# Tuning a nanobody against a RelE/ParE family toxin

The target is a type II toxin-antitoxin system RelE/ParE family toxin from Sphaerotilaceae.

Target sequence: MRARWTREARAQLKHQVHYLAERNRQAADRLYLDAHAAADLIARHPEFGRPIDPRVREWGIGREKRYLLRYVPKALVVDIVEFWHTAQERSLPA

Starting nanobody, numbered sequentially along the chain: QVQLQESGGGLVQAGGSLRLSCAASGSISSSVPMGWYRQAPGKQREFVAISYSDQIRYAGSVKGRFTISRDNAKNTVYLQMNSLEPEDTAVYYCNVFKNSREYWGQGTQVTVSA

Folding the sequences together gives this model.
Amino acid sequence: MRARWTREARAQLKHQVHYLAERNRQAADRLYLDAHAAADLIARHPEFGRPIDPRVREWGIGREKRYLLRYVPKALVVDIVEFWHTAQERSLPA
Amino acid sequence: QVQLQESGGGLVQAGGSLRLSCAASGSISSSVPMGWYRQAPGKQREFVAISYSDQIRYAGSVKGRFTISRDNAKNTVYLQMNSLEPEDTAVYYCNVFKNSREYWGQGTQVTVSA
Repeated sequence: MRARWTREARAQLKHQVHYLAERNRQAADRLYLDAHAAADLIARHPEFGRPIDPRVREWGIGREKRYLLRYVPKALVVDIVEFWHTAQERSLPA
Repeated sequence: QVQLQESGGGLVQAGGSLRLSCAASGSISSSVPMGWYRQAPGKQREFVAISYSDQIRYAGSVKGRFTISRDNAKNTVYLQMNSLEPEDTAVYYCNVFKNSREYWGQGTQVTVSA
């Protein structure tokens, strides 16, 4: 099974990476790679994520699950539909 | 390219324990998934365990008996296997999923005799 990023999910990832890069370029590069690696892992094992409704599952990225990847398993692909910072109101990475 | 070196396999009687180790070349952060798969003779390679940050998953057939752990300072993942059964006999492979690429070790044989 392959991961397929929606336009919105790609934009969300880009926004988070650019925001982090202004403060820590190395961490931003790691986030970009980790997000894609997580999507590929989830496409291989769609059952790993926690169900949040009948169609959508959620998988954490990074320390303390700082970022979340939401996805919808389908017959031949896994659609990555959202990418979120779990505590945007809590704090941003330094 | 990540290189993986497994160790700790061997022959053990049913009910026994073994600890597998897999050292990875280069720096591997906790956000790089590391795990174990196994392949018994005549069967497909199957998932055993994965460690990804604070998220750990096990195959149902090994849950409660096997424990995955990591030492990130040593770039090493471990598989503690307790209460071994003859059905656990397989070649165990270390797996790293980095930069959207899979890397596999050469495998280490685990044989559980009745």

Every structure and effect described here comes from computation rather than measurement.

## The CDR2 and CDR3 contacts

How would binding shift if the binder took on Y52->W + Q55->L? In the starting design, our first reference, Y52 rests against target W59 and I61. Q55 lies against target W59, G60 and K65 and hydrogen bonds to the G60 backbone.

Prediction: It would likely weaken. The mutant has no reliable docked position. Leucine cannot make glutamine's hydrogen bond and tryptophan may be too bulky, but the two effects cannot be separated.

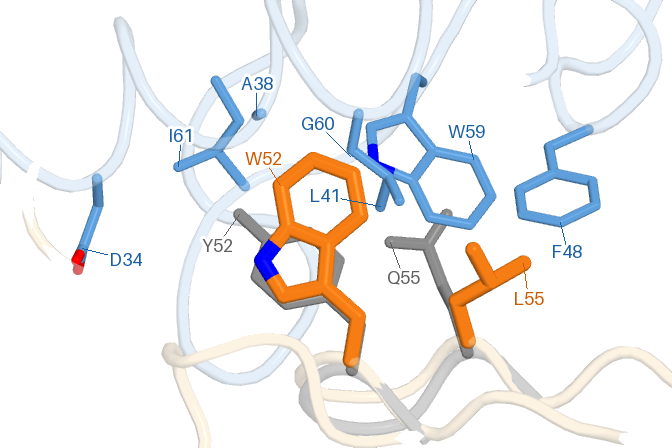
Y52->W + Q55->L laid onto the earlier pose near target L41, W59, G60 and I61, with old side chains gray, new ones orange and target residues blue. Here and below, any dashes link polar atoms that lie close in one sampled model; the text follows the consensus of the predictions, so the two can differ.

What does Q55->N + F97->W + E102->K do to the strength of the complex? Besides Q55's bond to target G60, this involves F97, which covers target A37, D40, L41 and R44, and E102, which forms a salt bridge with R44.

Prediction: Weakens it greatly. No dependable pose emerges. One plausible cause is that lysine puts a positive charge where the target's arginine had a negative partner.

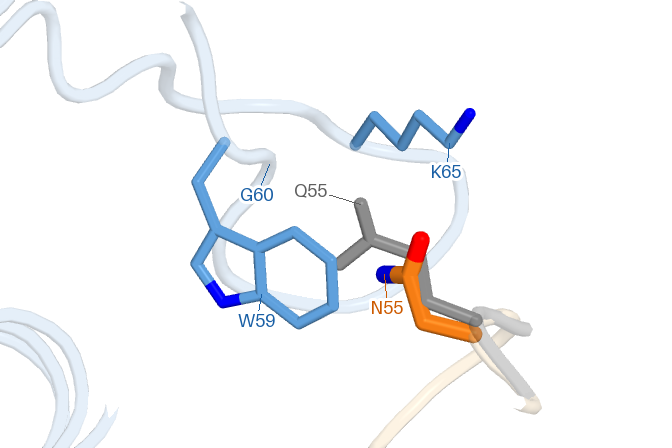
Q55->N laid onto the earlier pose, with target W59, G60 and K65.

Is the S53->K + F97->L + E102->D mutant a weaker or stronger partner for the target? S53 only grazes target G62 and R63, while F97 and E102 both meet target R44.

Prediction: Stronger, it appears, and it becomes the reference. K53 forms a salt bridge with target D34, D102 keeps the one with R44, and L97 still covers D40, L41 and R44. Binder Y52 trades target W59 and I61 for A37, L41 and a bond to the D34 backbone, while Q55 loses its bond to G60. The added charge pair may explain the gain, though it is not tested alone.

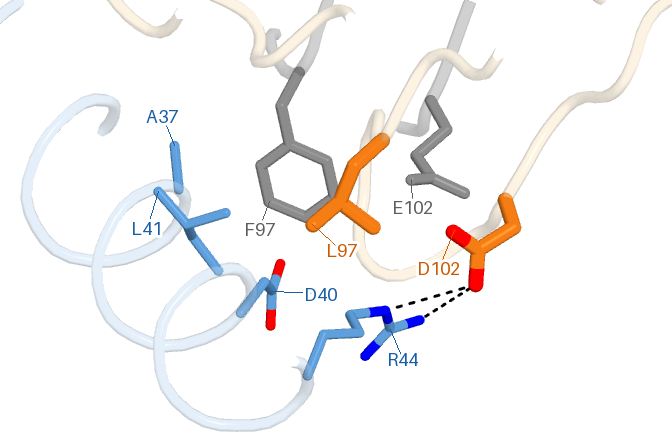
F97->L + E102->D with target A37, D40, L41 and R44.

Does R57->H + L97->S + N99->L hurt the binder's binding? R57 lies on target F48 and W59 and bonds to the F48 backbone. L97 covers target D40, L41 and R44, and N99 just brushes D40.

Prediction: Yes, it hurts badly. The mutant cannot be placed with confidence. Shorter side chains at 57 and 97 may leave two hydrophobic patches poorly covered.

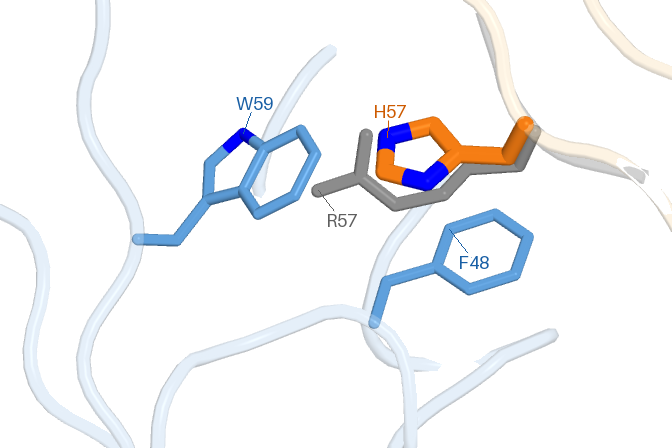
R57->H with target F48 and W59.

## Around the target's L41, F48 and W59

Is binding better after S29->F + D54->E + R57->F, or not? Neither S29 nor D54 has a steady contact, while R57 meets target F48 and W59.

Prediction: Better, yes, and all three changes carry forward. F57 sits against the same two aromatic residues without the hydrogen bond. F29 still makes no steady contact, and E54 only skims target R63. Binder I50 picks up target H45, and Y52 regains W59 as Q55 loses it. Ring-against-ring packing at 57 is a reasonable explanation, but an unproven one.

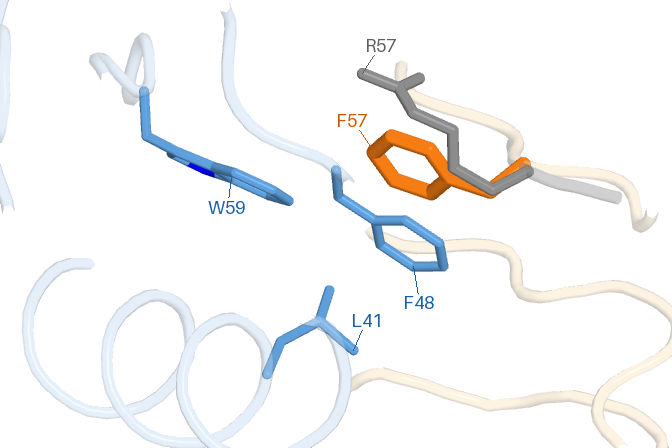
R57->F with target L41, F48 and W59.

How would binding shift with Y52->I + F57->G + L97->M? Y52 now touches target A37, A38, L41 and W59 and bonds to the D34 backbone. F57 covers target F48 and W59, and L97 covers D40, L41 and R44.

Prediction: It would likely weaken sharply. No convincing complex forms in the model. Glycine leaves no side chain to fill the space beside the target's two rings, which makes it a natural suspect.

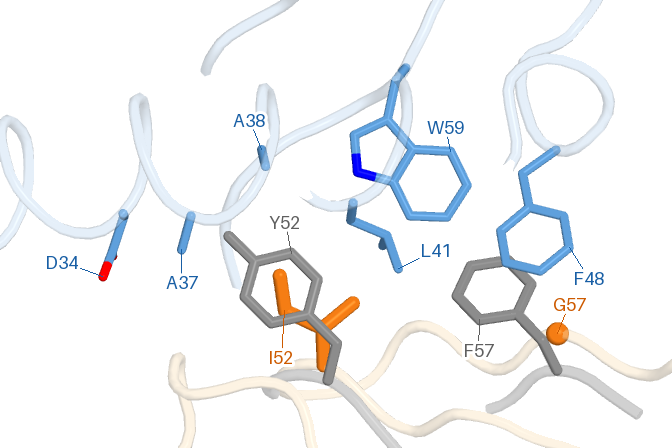
Y52->I + F57->G with target A37, A38, L41, F48 and W59.

What does Y52->I alone do to the complex? It replaces the tyrosine that spans target D34, A37, A38, L41 and W59.

Prediction: Strengthens it, giving a new reference. I52 touches only target A37 and L41, and binder I50 loses target H45, so the contacts do not explain the gain. Perhaps this largely nonpolar spot prefers a side chain without a hydroxyl. The result also points to F57->G, L97->M or both as the previous mutant's trouble.

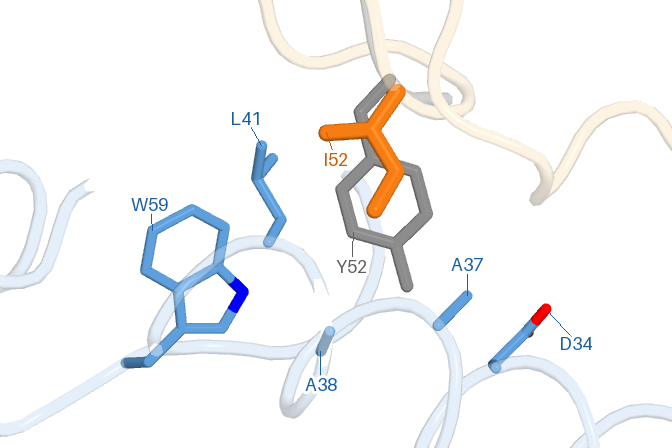
Y52->I with target D34, A37, A38, L41 and W59.

Is P33->I + Q55->L + D102->E a weaker or stronger partner? P33 rests on target L41, Q55 now only brushes target W59, G60 and G62, and D102 pairs with target R44.

Prediction: Much weaker, it appears. The binding pose is left uncertain. Glutamate at 102 formed the salt bridge in the starting design, so suspicion falls more on losing the rigid proline or the polar glutamine.

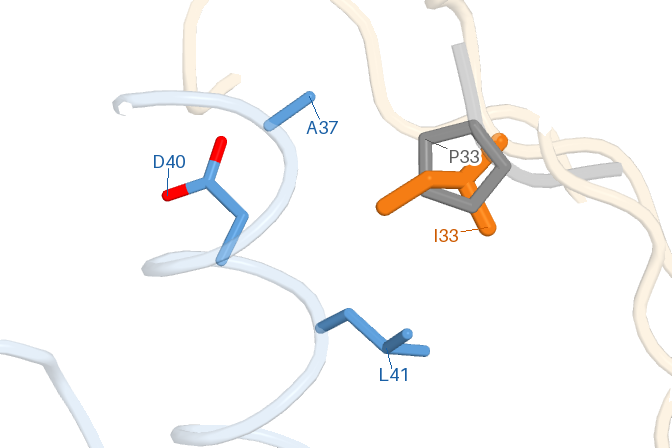
P33->I with target A37, D40 and L41.

Does I50->T + I52->F hurt binding? I50 contacts target L41 and F48, and I52 contacts target A37 and L41.

Prediction: No, it helps, and the pair joins the reference. F52 reaches target D34, A37, A38, L41 and W59, while T50 keeps only F48. Phenylalanine offers tyrosine's broad surface without the hydroxyl, and the smaller threonine may make room for it.

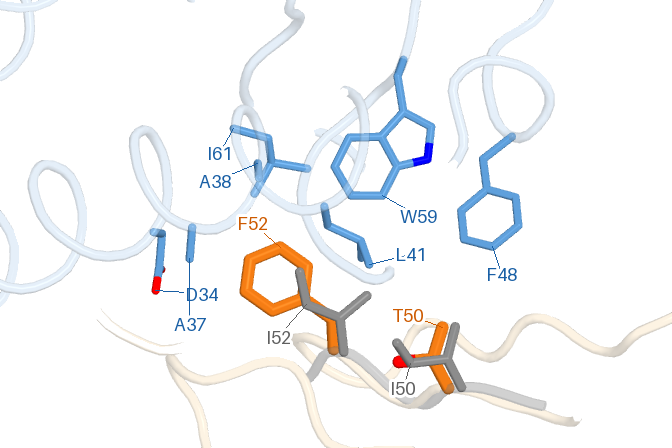
I50->T + I52->F with target A37, A38, L41, F48 and W59.

## The helix carrying the target's D34

Is binding better after S31->E + P33->N, or not? S31 hydrogen bonds to target D34, and P33 sits against target A37 and L41.

Prediction: Not better, but far worse. E31 loses the bond and only skims target R30. N33 bonds to the target's A37 backbone and keeps L41, but binder F52 loses target W59 and L97 loses L41. An acid near D34 may be repelled, and replacing proline may disturb the neighboring packing.

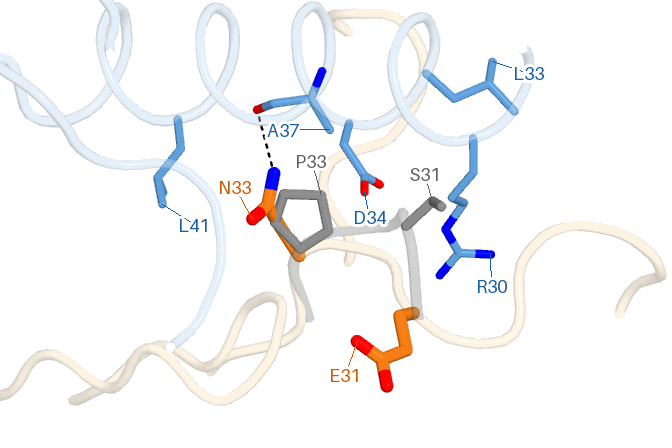
S31->E + P33->N with target R30, D34, A37 and L41.

How would binding shift if the binder took on F52->R? The phenylalanine links target D34, A37, A38 and L41 on the helix with W59 on the strand.

Prediction: It would likely weaken a great deal. R52 gains a salt bridge and a backbone hydrogen bond with target D34 and keeps A38 and L41, but gives up A37 and W59. Binder S31 loses its bond to D34, and Q55 loses its hold on target G62. A new salt bridge apparently cannot pay for putting a charge in this greasy site and displacing its neighbors.

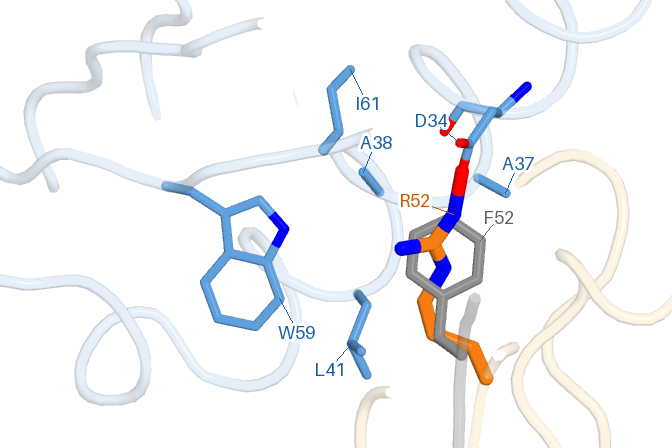
F52->R with target D34, A37, A38, L41 and W59.

What does F52->Y + F57->R do to the complex? It restores two starting residues, replacing the rings that cover target D34, A37, A38, L41 and W59 from 52, and F48 and W59 from 57.

Prediction: Weakens it. Y52 bonds to target D34 and keeps A37 and L41, but loses A38 and W59. R57 keeps both aromatic partners and bonds to the F48 backbone. Again, binder S31 and Q55 lose their bonds to target D34 and G62. A polar tip at 52 may compete with S31, though R57 could share the blame.

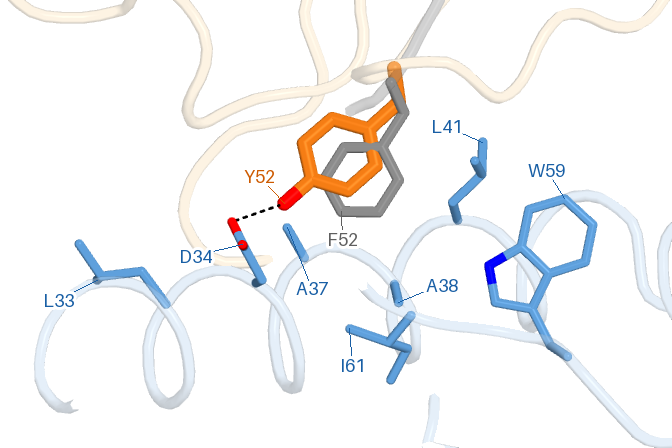
F52->Y with target D34, A37, A38, L41 and W59.

## The target's G60 to R63 stretch and R44

Is I28->V + Q55->R + L97->F a weaker or stronger partner? I28 has no lasting contact. Q55 lies on target W59 and G62 and bonds to the G60 and G62 backbone, while L97 covers target D40, L41 and R44.

Prediction: Far weaker, it appears. The model finds no trustworthy placement. Phenylalanine at 97 docked in the starting design, so a long cation at 55, near target R63 and K65, is the likelier problem.

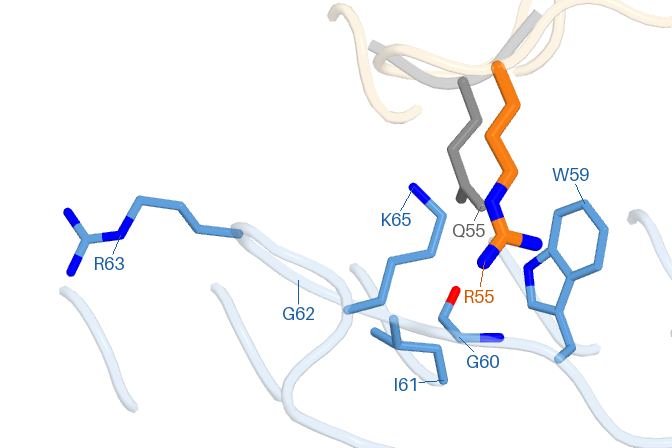
Q55->R with target W59, G60, G62, R63 and K65.

Does T50->I + K53->S + L97->I hurt binding? T50 touches target F48. K53 pairs with target D34 and makes a backbone-to-backbone bond with R63, and L97 spans target D40, L41 and R44.

Prediction: Yes, it hurts. I50 touches target L41 instead of F48, S53 hardly reaches D34, and I97 loses L41. Binder Q55 also drops its bond to target G62. The missing salt bridge and the poorer reach at 97 may both contribute.

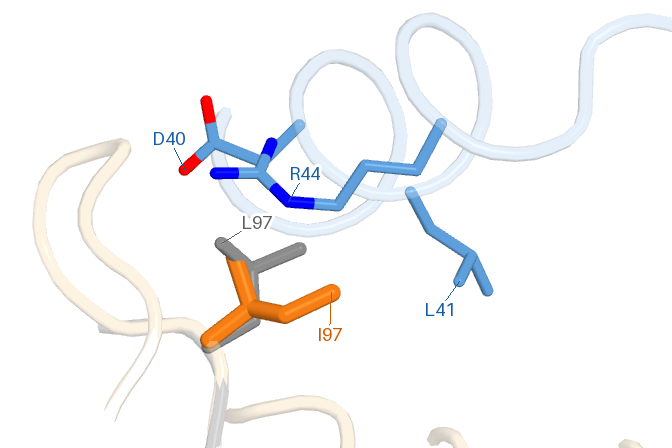
L97->I with target D40, L41 and R44.

Is binding better after S31->E + L97->R, or not? S31 bonds to target D34, and L97 lies across target D40, L41 and R44.

Prediction: It is much worse. E31 only grazes target R30 and D34. R97 loses target L41 and brings its positive charge close to R44. Binder Y37 gains contact with R44, but S100 loses its backbone bond to it and F52 loses target W59. Both changes put like charges near each other, which probably costs binding.

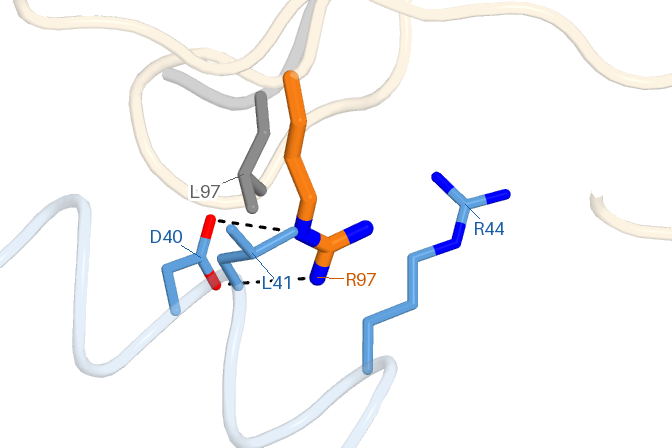
L97->R with target D40, L41 and R44.

How would binding shift with Q55->P + F57->M + L97->A? Q55 bonds to the target backbone at G60 and G62, F57 covers target F48 and W59, and L97 covers D40, L41 and R44.

Prediction: It would likely weaken drastically. No pose is well supported. Proline cannot donate hydrogen bonds, methionine has no ring and alanine has little reach, so any of the three could be responsible.

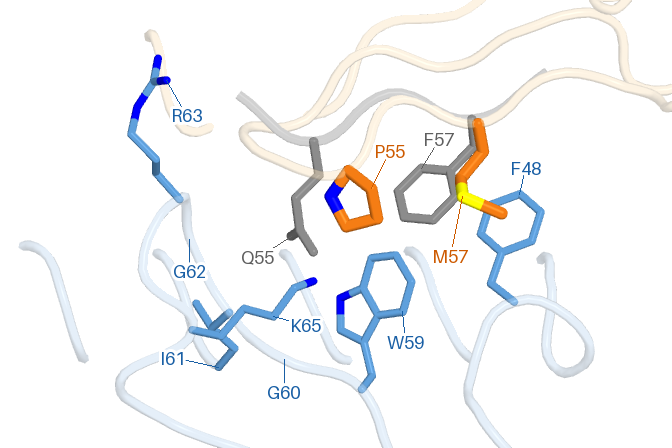
Q55->P + F57->M with target F48, W59, G60 and G62.

What does S30->D + F57->Y + D102->L do to the complex? S30 has no consistent contact, F57 sits on target F48 and W59, and D102 forms the salt bridge with target R44.

Prediction: Weakens it severely. The docking becomes unreliable. Leucine cannot pair with arginine's charge, and the new acid at 30 or hydroxyl at 57 may add to the cost.

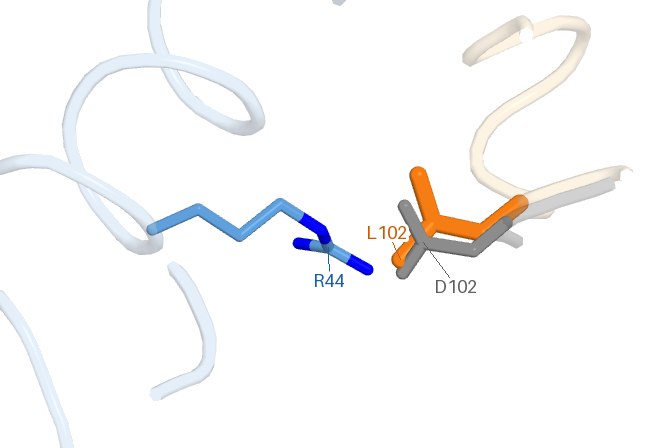
D102->L laid onto the earlier pose, with target R44.

Is D102->Y a weaker or stronger partner? This replaces only the aspartate paired with target R44.

Prediction: Weaker, it appears. Y102 lies against R44 but makes no salt bridge. As a lone change, it suggests that the arginine is better served by an opposite charge than by a ring.

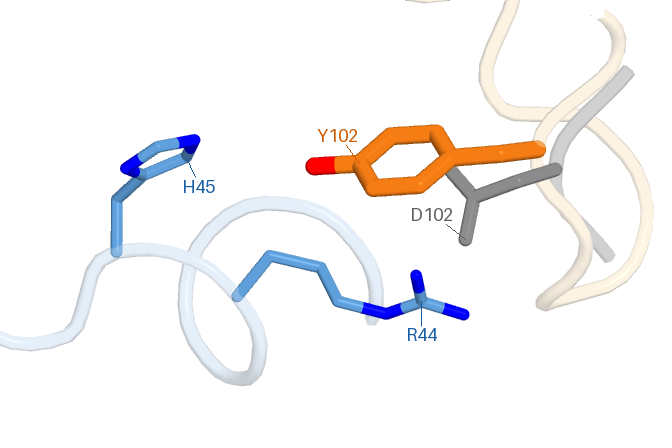
D102->Y with target R44 and H45.

## What this target wants

The best design is the reference reached with I50->T + I52->F. Relative to the start, it carries S29->F + I50->T + Y52->F + S53->K + D54->E + R57->F + F97->L + E102->D. It has a confidently modelled interface and is predicted to bind far better.

Its sequence: QVQLQESGGGLVQAGGSLRLSCAASGSIFSSVPMGWYRQAPGKQREFVATSFKEQIFYAGSVKGRFTISRDNAKNTVYLQMNSLEPEDTAVYYCNVLKNSRDYWGQGTQVTVSA

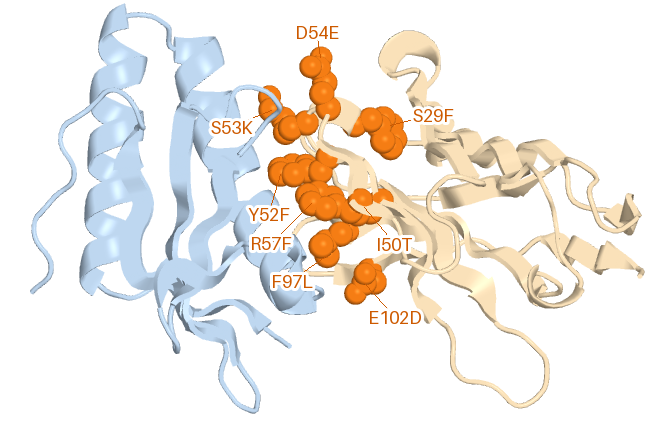
The whole final complex, with the target pale blue, the binder pale orange and side chains that differ from the start as orange spheres.

The predictions favor a nonpolar center. Binder position 52 does best with a hydrophobic side chain over target A37, A38 and L41, particularly phenylalanine, which also reaches W59, alongside threonine at 50. Phenylalanine at 57 suits target F48 and W59, while leucine at 97 and proline at 33 help cover L41. The binder's framework residues Y37 and F47, never varied, meet target H45, with F47 also on F48.

Around that center, the predictions favor matched polar partners: serine at 31 and lysine at 53 for target D34, glutamine at 55 for the G60 and G62 backbone, serine at 100 for D40, and an acid at 102 for R44. Most of these preferences rest on combined changes or modelled contacts, and only positions 52 and 102 are tested singly.

The predictions argue against a charge or polar tip at 52, an acid at 31, a positive charge at 97 or 102, and very small side chains at 57 or 97. Every mutant replacing Q55 also loses a dependable pose, although always alongside other changes. Above all, they favor keeping the hydrophobic packing intact over trading it for an extra hydrogen bond or salt bridge.